A methionine, its greasy side chain offered up on the face of a helix, is the landmark of the site we are looking at. It belongs to our target, ATP synthase subunit delta from Lawsonia intracellularis, and our binder is a nanobody.

Here is the target: MIGDIIAQRYAQALFDLGKEQSLHEVELYDTALSQIEELLMTSNELTYFLHAPIFTIYEKQGVLLKLLELIDAAQPIKNFCLLLAEKERLPLLTQIINSFKVLLDNAKNIVHGQLITAITLDEKKQSELLISLEKQTNRKLELLFQVNPDILGGIVLHIGDKVFDASLRTQLECIRNTIKKGETNHAY

And here is the starting nanobody: QLQLVESGGGLVQAGGSLRLSCTASGSADAMGWFRQGPGKEREFVAVISVSGGRTYYVDSVKGRFTISRDNAKNTLYLQMNSLKSEDTAVYYCAALNYNDPGWQYWGKGTRVTVSS

Predicted structure:
């Protein structure tokens, strides 16, 4: 999409600026962008103000600067956000964040995924499972933990386009399909 | 016009769980759950960026509620655990397209009542 290409350019520029200092500086930018996104997504009035065509760019920049001061954002982030407002690119913020996180993750060698369980896992169990999965995959993983009782038990792990399904639901379906083929044994 | 249909509300005891669902007629850039308690203004509960999967929660529900999406079913979920009486509200599904000024698309809501 055209918006994704524009967003990639903004993300790359901010990433390069932060990388000149350190990877830690890039991580600070990531945190600040996420804080700004959260404010925009959680305040309907603020989102309306920043996108409504009846307000001038100067007025939008004024409000945005106050928000950036409240979160104690670094000057490069302030400059970046004011530039987005000037160029009317604030609607691209989510795509910019997506591209920025990919750049940061590549620099950190991190893989993102989604882990689905049938029941809620407490923090200790989540940590234990994450450590085990990182050991098995030999990669750093950042997992979004979700609950879906429909899998009946076990786990489903989504990493990129790959799905590792060890759910009870899938195991039962596999047994059912083996019986329907008229064969008593499928590789178990 | 994006249409949103919620389901899954009901009566539950404190400490219990519910899962809300919201089926969307099309795509959006972000989706979320908002709620309105008796005599209160509508408040943000949880939002998710559709393309990036980033989630944000109001502090009062962190660790108890989980927002998620099933892309194949075009369905938004809110898993609500450890429910408290303060969670009693009408829960609204909402959608945001970043080219629009704010959250423009809303469902009609589903009622959640948490009894002591």
């Amino acid at each position: 999409m055209i918006g994704d290409i524009i967003a990639q350019r903004y993300a790359q520029a901010l990433f390069d600026l932060g990388k000149e200092q350190s990877l830690h500086e890039v991580e600070l930018y990531d945190t600040a962008l996420s804080q700004i996104e959260e404010l925009l997504m959680t305040s309907n009035e603020l989102t309306y103000f920043l996108h409504a065509p009846i307000f001038t760019i100067y007025e939008k920049q004024g409000v945005l600067l106050k928000l950036l001061e409240l979160i104690d954002a670094a000057q490069p982030i302030k400059n970046f956000c004011l530039l987005l407002a000037e160029k009317e690119r604030l609607p691209l913020l989510t795509q910019i964040i997506n591209s920025f996180k990919v750049l940061l993750d590549n620099a950190k060698n991190i893989v993102h995924g989604q882990l689905i369980t049938a029941i809620t896992l407490d923090e200790k169990k989540q940590s234990e499972l994450l450590i085990s999965l990182e050991k098995q995959t030999n990669r750093k993983l950042e997992l979004l933990f979700q609950v879906n009782p429909d899998i009946l038990g076990g786990i489903v792990l989504h990493i990129g386009d790959k799905v590792f399904d060890a759910s009870l639901r899938t195991q039962l379906e596999c047994i059912r399909n083996t019986i329907k083929k008229g064969e008593t044994n499928h590789a178990y | 016009q994006l249409q949103l249909v919620e389901s899954g509300g009901g009566l539950v005891q404190a400490g219990g769980s519910l899962r809300l669902s919201c089926t969307a007629s099309g795509s959006a850039d972000a989706m979320g759950w908002f709620r309105q308690g008796p005599g209160k203004e509508r408040e943000f509960v949880a939002v998710i960026s559709v393309s990036g999967g980033r989630t944000y929660y109001v502090d009062s529900v962190k660790g108890r509620f989980t927002i998620s999406r099933d892309n194949a079913k075009n369905t938004l979920y809110l898993q609500m655990n450890s429910l408290k009486s303060e969670d009693t509200a009408v829960y609204y599904c909402a959608a945001l397209n970043y080219n629009d000024p704010g959250w423009q698309y809303w469902g009609k809501g589903t009622r959640v009542t948490v009894s002591s």

Every structure and effect I describe is a computed prediction, plausible but untested by experiment. Numbering runs straight along each chain, with no antibody scheme.

At the outset, that methionine, Met41, lies against the binder's Val47 and Tyr56, and its backbone takes a hydrogen bond from the binder's Trp103. Nearby, the binder's Arg54 forms a salt bridge with the target's Glu37. We compare each mutant with the parent, meaning the best design so far.

## Mutant 1: I48W

I48W is predicted to make a poorer binder than the parent. The isoleucine only grazes the target's Met41, and tryptophan finds no lasting partner. Contacts appear elsewhere, but hydrogen bonds to the target's Thr94 and Asn98 disappear, suggesting that the bulky ring disturbs the surrounding interface.

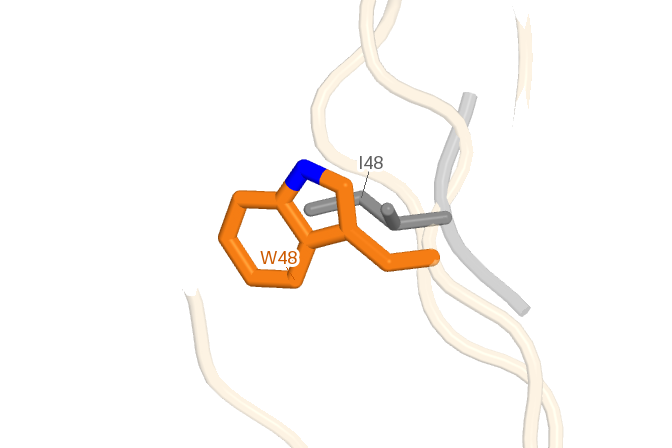
The I48W site, with the old side chain gray and the new one orange; target residues, blue in these close-ups, are too distant to appear here. Throughout, dashed lines are the polar contacts of just the one model drawn; the discussion ignores those that don't recur across predictions.

## Mutant 2: P101I

The P101I mutant's predicted affinity sinks below the parent's. Proline rests on the target's Tyr48, while isoleucine also reaches its Ala52 and Pro53. That wider contact does not explain the decline, and it warns us against judging a side chain by how much it touches.

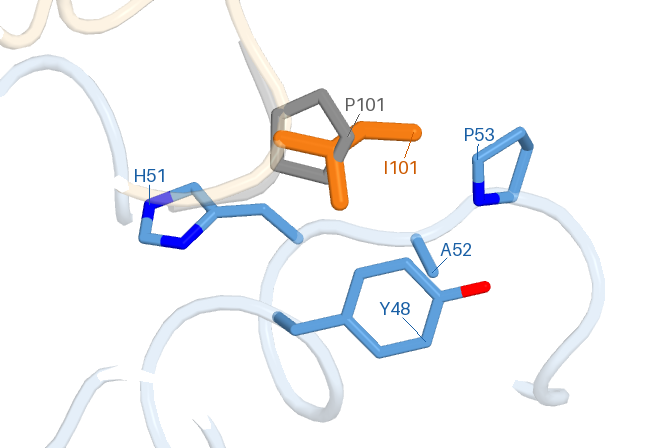
P101I beside the target's Tyr48, His51, Ala52 and Pro53.

## Mutant 3: D100N

D100N is expected to make no real difference to binding. Aspartate just brushes the target's His51, and neutral asparagine has no consistent contact. Although some contacts change elsewhere, the negative charge here seems dispensable.

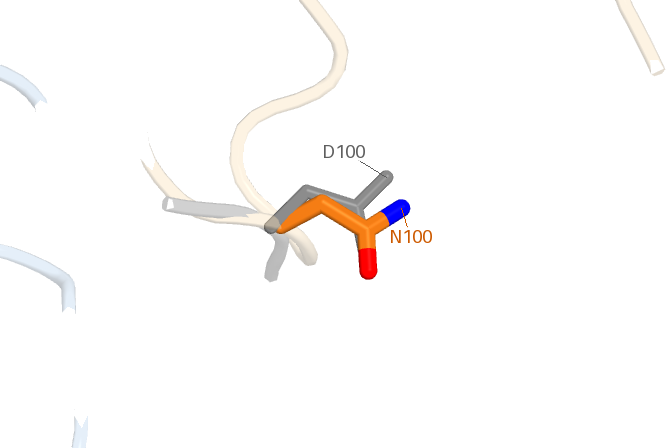
D100N, with no target residue near enough to show.

## Mutant 4: L96R

L96R is predicted to strengthen binding to the target. Leucine has no regular partner, whereas arginine lies against the target's Met41 and hydrogen-bonds to the backbone of its Leu40. A long hydrocarbon stem ending in hydrogen-bond donors plausibly suits that pairing.

The nanobody also shifts, bringing its Ala30 and Tyr98 onto the target's Met41 and taking its Tyr56 off, so the benefit may extend beyond arginine's own contacts. We carry L96R forward.

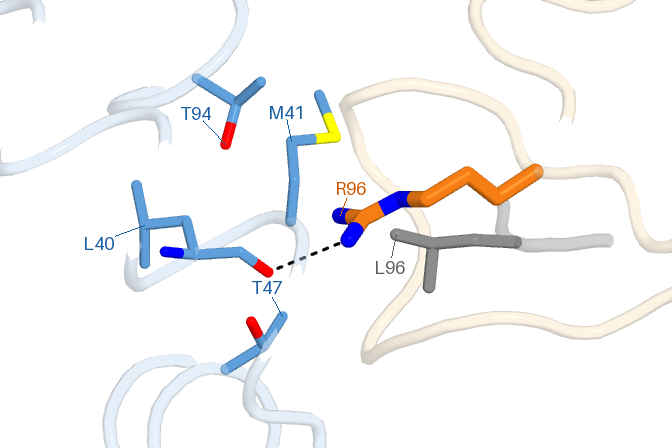
L96R among the target's Leu40, Met41, Thr47 and Thr94.

## Mutant 5: P101K

With P101K, the binder is predicted to be on par with the parent. Proline now leans on the target's His51, and lysine does the same. Its charge finds no partner, which may be why nothing is gained.

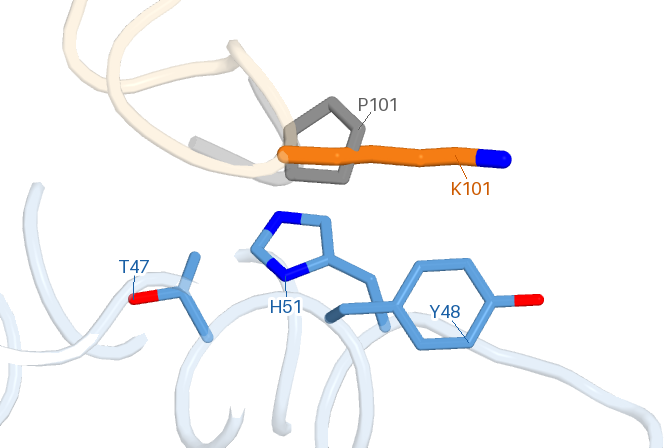
P101K with the target's Thr47, Tyr48 and His51.

## Mutant 6: Y98T

The Y98T mutant's computed affinity falls below the parent's. Tyrosine spans the target's Met41, Thr94, Gln95 and Asn98, of which threonine keeps only Thr94 and Gln95. The binder's Ala30 also leaves the methionine. A broad aromatic ring seems to bridge these helices in a way a short side chain cannot.

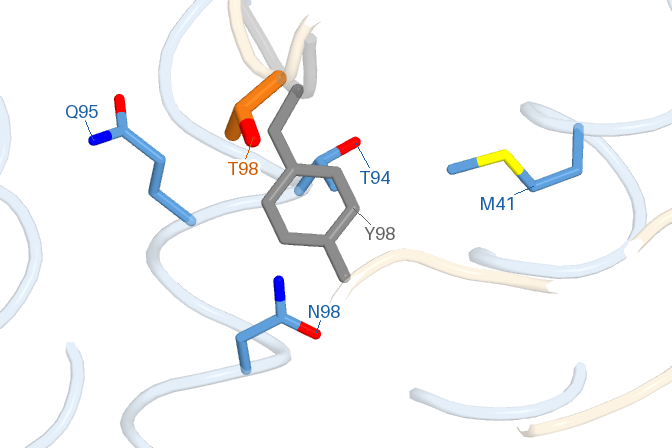
Y98T facing the target's Met41, Thr94, Gln95 and Asn98.

## Mutant 7: D100S

D100S has no real effect on predicted binding. The parent's aspartate hydrogen-bonds to the target's His51 through its backbone, while serine merely skims that histidine. As with asparagine, the acidic side chain appears to contribute little.

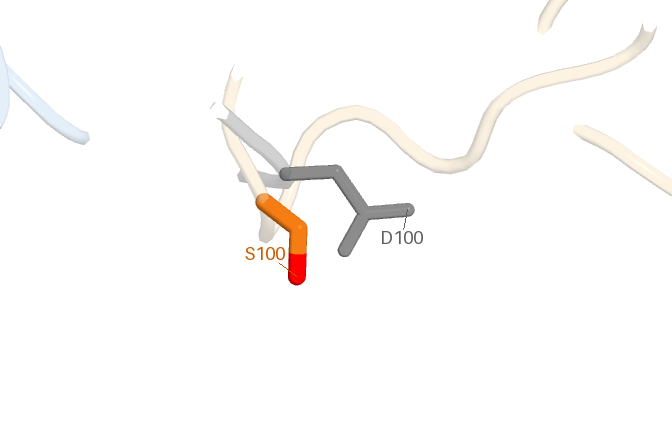
D100S, with no target residue within drawing range.

## Mutant 8: G52L

G52L is expected to weaken binding to the target. Glycine scarcely meets the target's His112, while leucine presses on its Asn98 and Val102. Elsewhere, the binder's Arg19 gains contacts, but its Asn99 loses a hydrogen bond to the target's Gln95. Perhaps making room for leucine costs more than the packing returns.

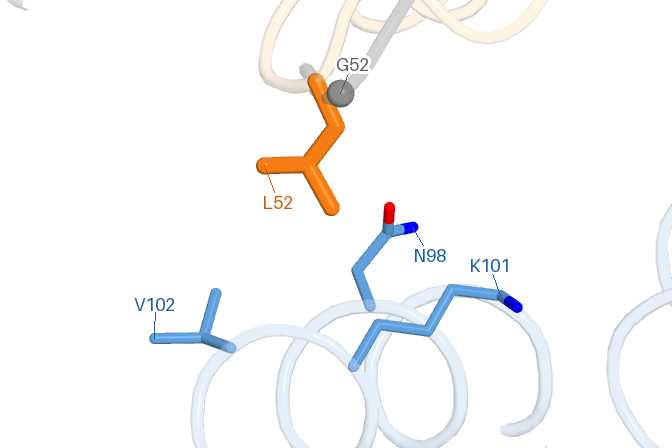
G52L near the target's Asn98, Lys101 and Val102.

## Mutant 9: N99D

N99D is predicted to give a far poorer binder than the parent. Asparagine hydrogen-bonds to the target's Gln95; with aspartate, the nanobody cannot be reliably placed at all. Trading an amide donor for a negative charge may be the trouble, but we have no trustworthy new contacts to check.

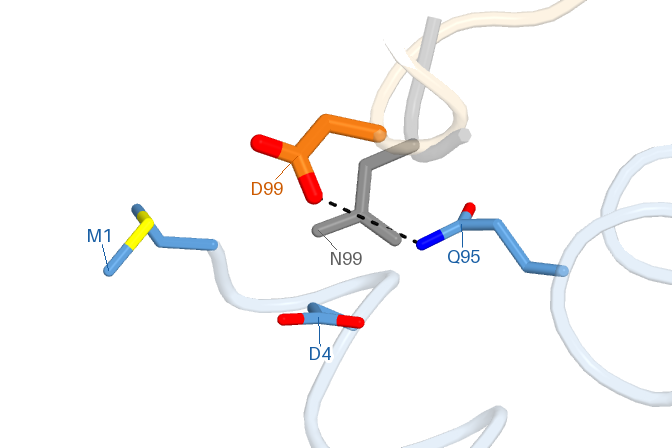
N99D, with the old binder overlaid on the new pose, and the target's Met1, Asp4 and Gln95.

## Mutant 10: W103N

The W103N mutant's modelled affinity drops far below the parent's. Tryptophan donates a hydrogen bond to the backbone of the target's Met41, and its own backbone bonds to the target's Asn44. Asparagine yields no dependable binding arrangement, so I can only infer that the large ring helps seat this region.

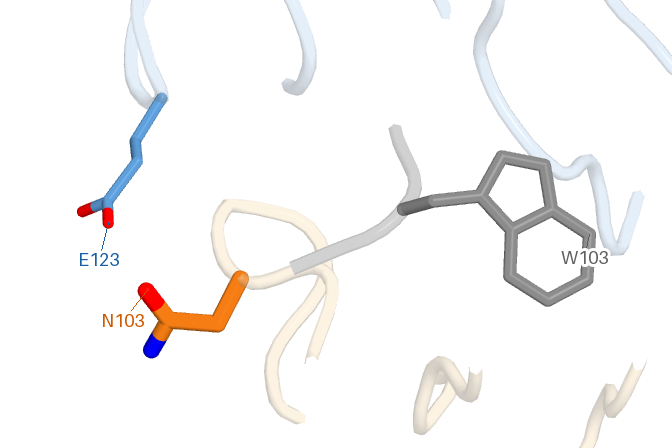
W103N, with the old binder overlaid on the new pose, and the target's Glu123.

## Mutant 11: N99G

N99G is predicted to improve binding. Asparagine's hydrogen bond to the target's Gln95 gives way to bonds from the glycine backbone to the target's His51 and Thr94. Small and flexible, glycine may let the loop settle closer. Since the old bond is expendable, aspartate's problem looks more like its charge. N99G joins L96R in the parent.

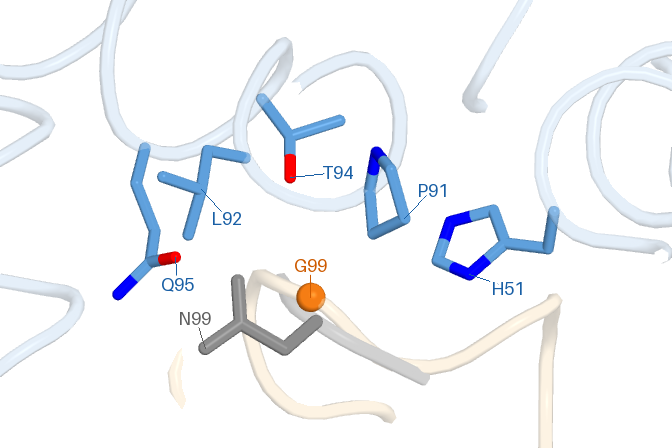
N99G amid the target's His51, Pro91, Leu92, Thr94 and Gln95.

## Mutant 12: W103F

W103F leaves predicted binding essentially unchanged. Phenylalanine keeps the backbone hydrogen bond to the target's Asn44 but has no ring nitrogen to bond with its Met41. Set beside asparagine, this suggests that aromatic bulk matters more than that bond, although new contacts elsewhere may compensate. We keep tryptophan.

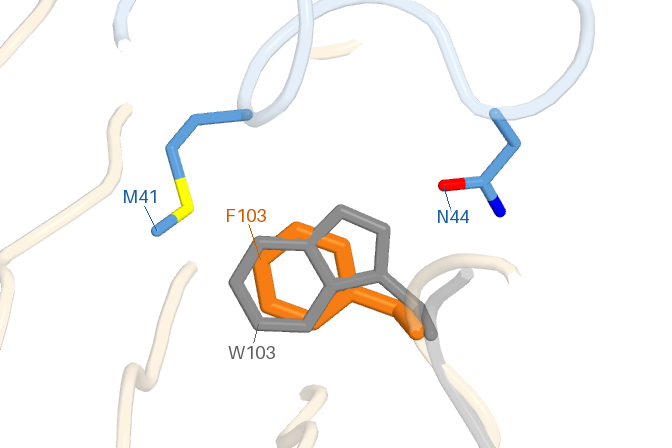
W103F, with the old binder overlaid on the new pose, and the target's Met41 and Asn44.

## Mutant 13: G102Q

With G102Q, the binder is expected to be much poorer than the parent. Glycine lightly touches the target's Asn44 and Thr47, whereas glutamine lies against its Tyr48. The nanobody moves, and its Arg96 loses hold of the target's Leu40 and Met41. A side chain here may lever the loop out of position.

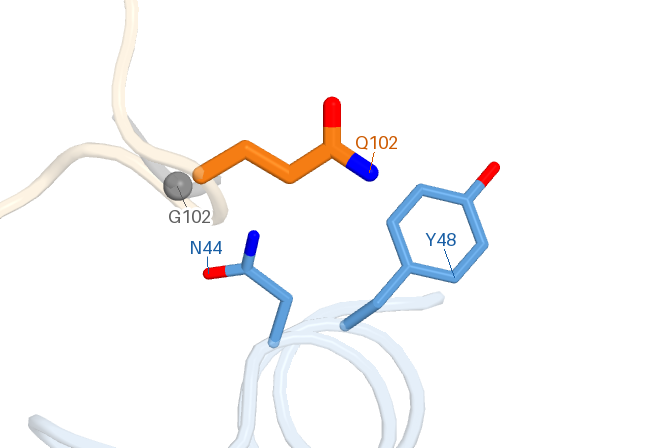
G102Q, with the old binder overlaid on the new pose, and the target's Asn44 and Tyr48.

## Mutant 14: P101L

The P101L mutant's predicted affinity rises above the parent's. Leucine preserves proline's contacts with the target's Tyr48 and His51, adds its Ala52, and forms a backbone-to-backbone hydrogen bond with that tyrosine. Replacing proline frees a backbone NH, which may work together with the nonpolar packing to outweigh contacts lost elsewhere. We carry P101L forward too.

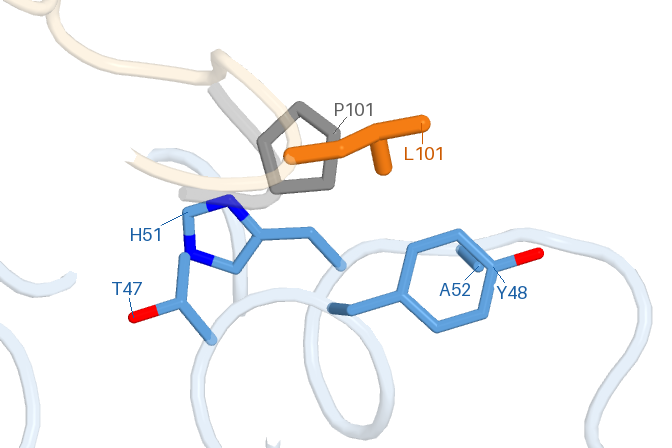
P101L, with the old binder overlaid on the new pose, and the target's Thr47, Tyr48, His51 and Ala52.

## Mutant 15: S51T

S51T is expected to leave binding about where it is. Serine hydrogen-bonds to the target's Asn98, which threonine hardly touches. Either that bond is worth little, or a regained one between the binder's Gly99 and the target's His51 offsets it.

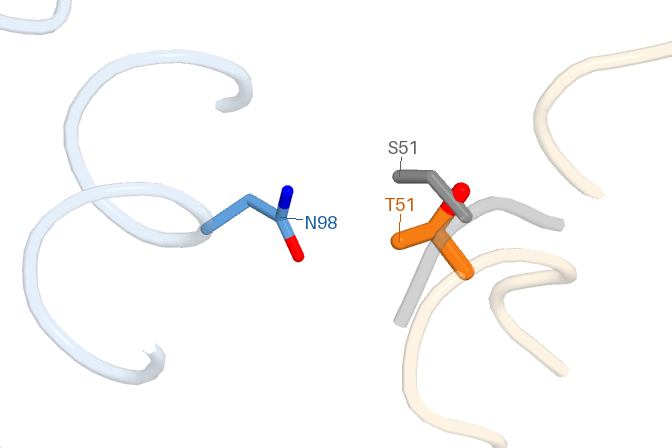
S51T next to the target's Asn98.

## Mutant 16: L101V

L101V is predicted to weaken binding to the target. Valine still meets the target's Tyr48, but loses the backbone hydrogen bond and the packing against its His51 and Ala52. Valine, like isoleucine, branches right beside the backbone, while leucine and lysine do not. That shape may hinder the loop, though these comparisons involve different parents.

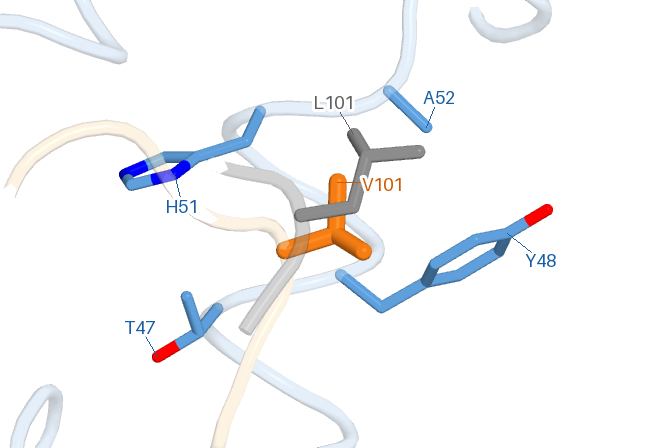
L101V beside the target's Thr47, Tyr48, His51 and Ala52.

## What this target wants

Our best design is L96R+N99G+P101L: QLQLVESGGGLVQAGGSLRLSCTASGSADAMGWFRQGPGKEREFVAVISVSGGRTYYVDSVKGRFTISRDNAKNTLYLQMNSLKSEDTAVYYCAARNYGDLGWQYWGKGTRVTVSS

It is predicted to bind far better than the starting nanobody, with moderate confidence in the modelled interface.

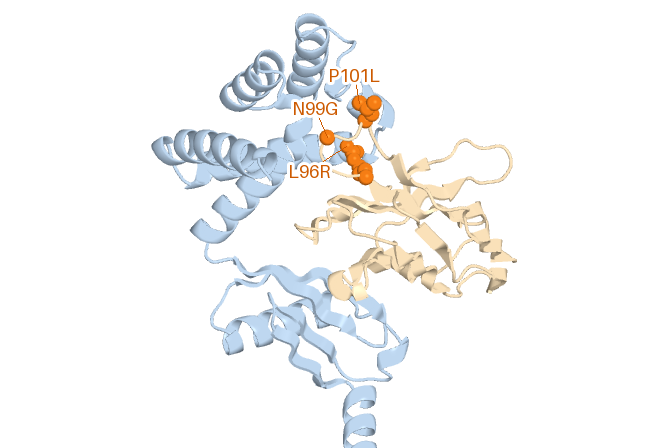
The whole final complex, target pale blue and binder pale orange, with L96R+N99G+P101L marked as orange spheres.

The predictions favor an interface carried largely by binder positions 96 to 103. They favor a long hydrogen-bond donor, arginine, at 96 to reach the backbone of the target's Leu40, and tyrosine at 98 to cover its Thr94 and Gln95. Glycine suits 99, where its backbone ends up bonded to the target's Pro91. Leucine suits 101, against the target's Tyr48, His51 and Ala52, and an aromatic ring suits 103, beside its Met41 and Asn44.

The binder's Arg54 and Tyr56 hold the target's Glu37, while its Phe44 and Val47 cover the target's Thr42 and Met41, though no mutant tests them. Binder positions 51 and 100 tolerate the modest polar swaps tried.

In the binder, the predictions argue against added bulk at 48, 52 and 102, a negative charge at 99, branching beside the backbone at 101, and small polar replacements for the rings at 98 and 103.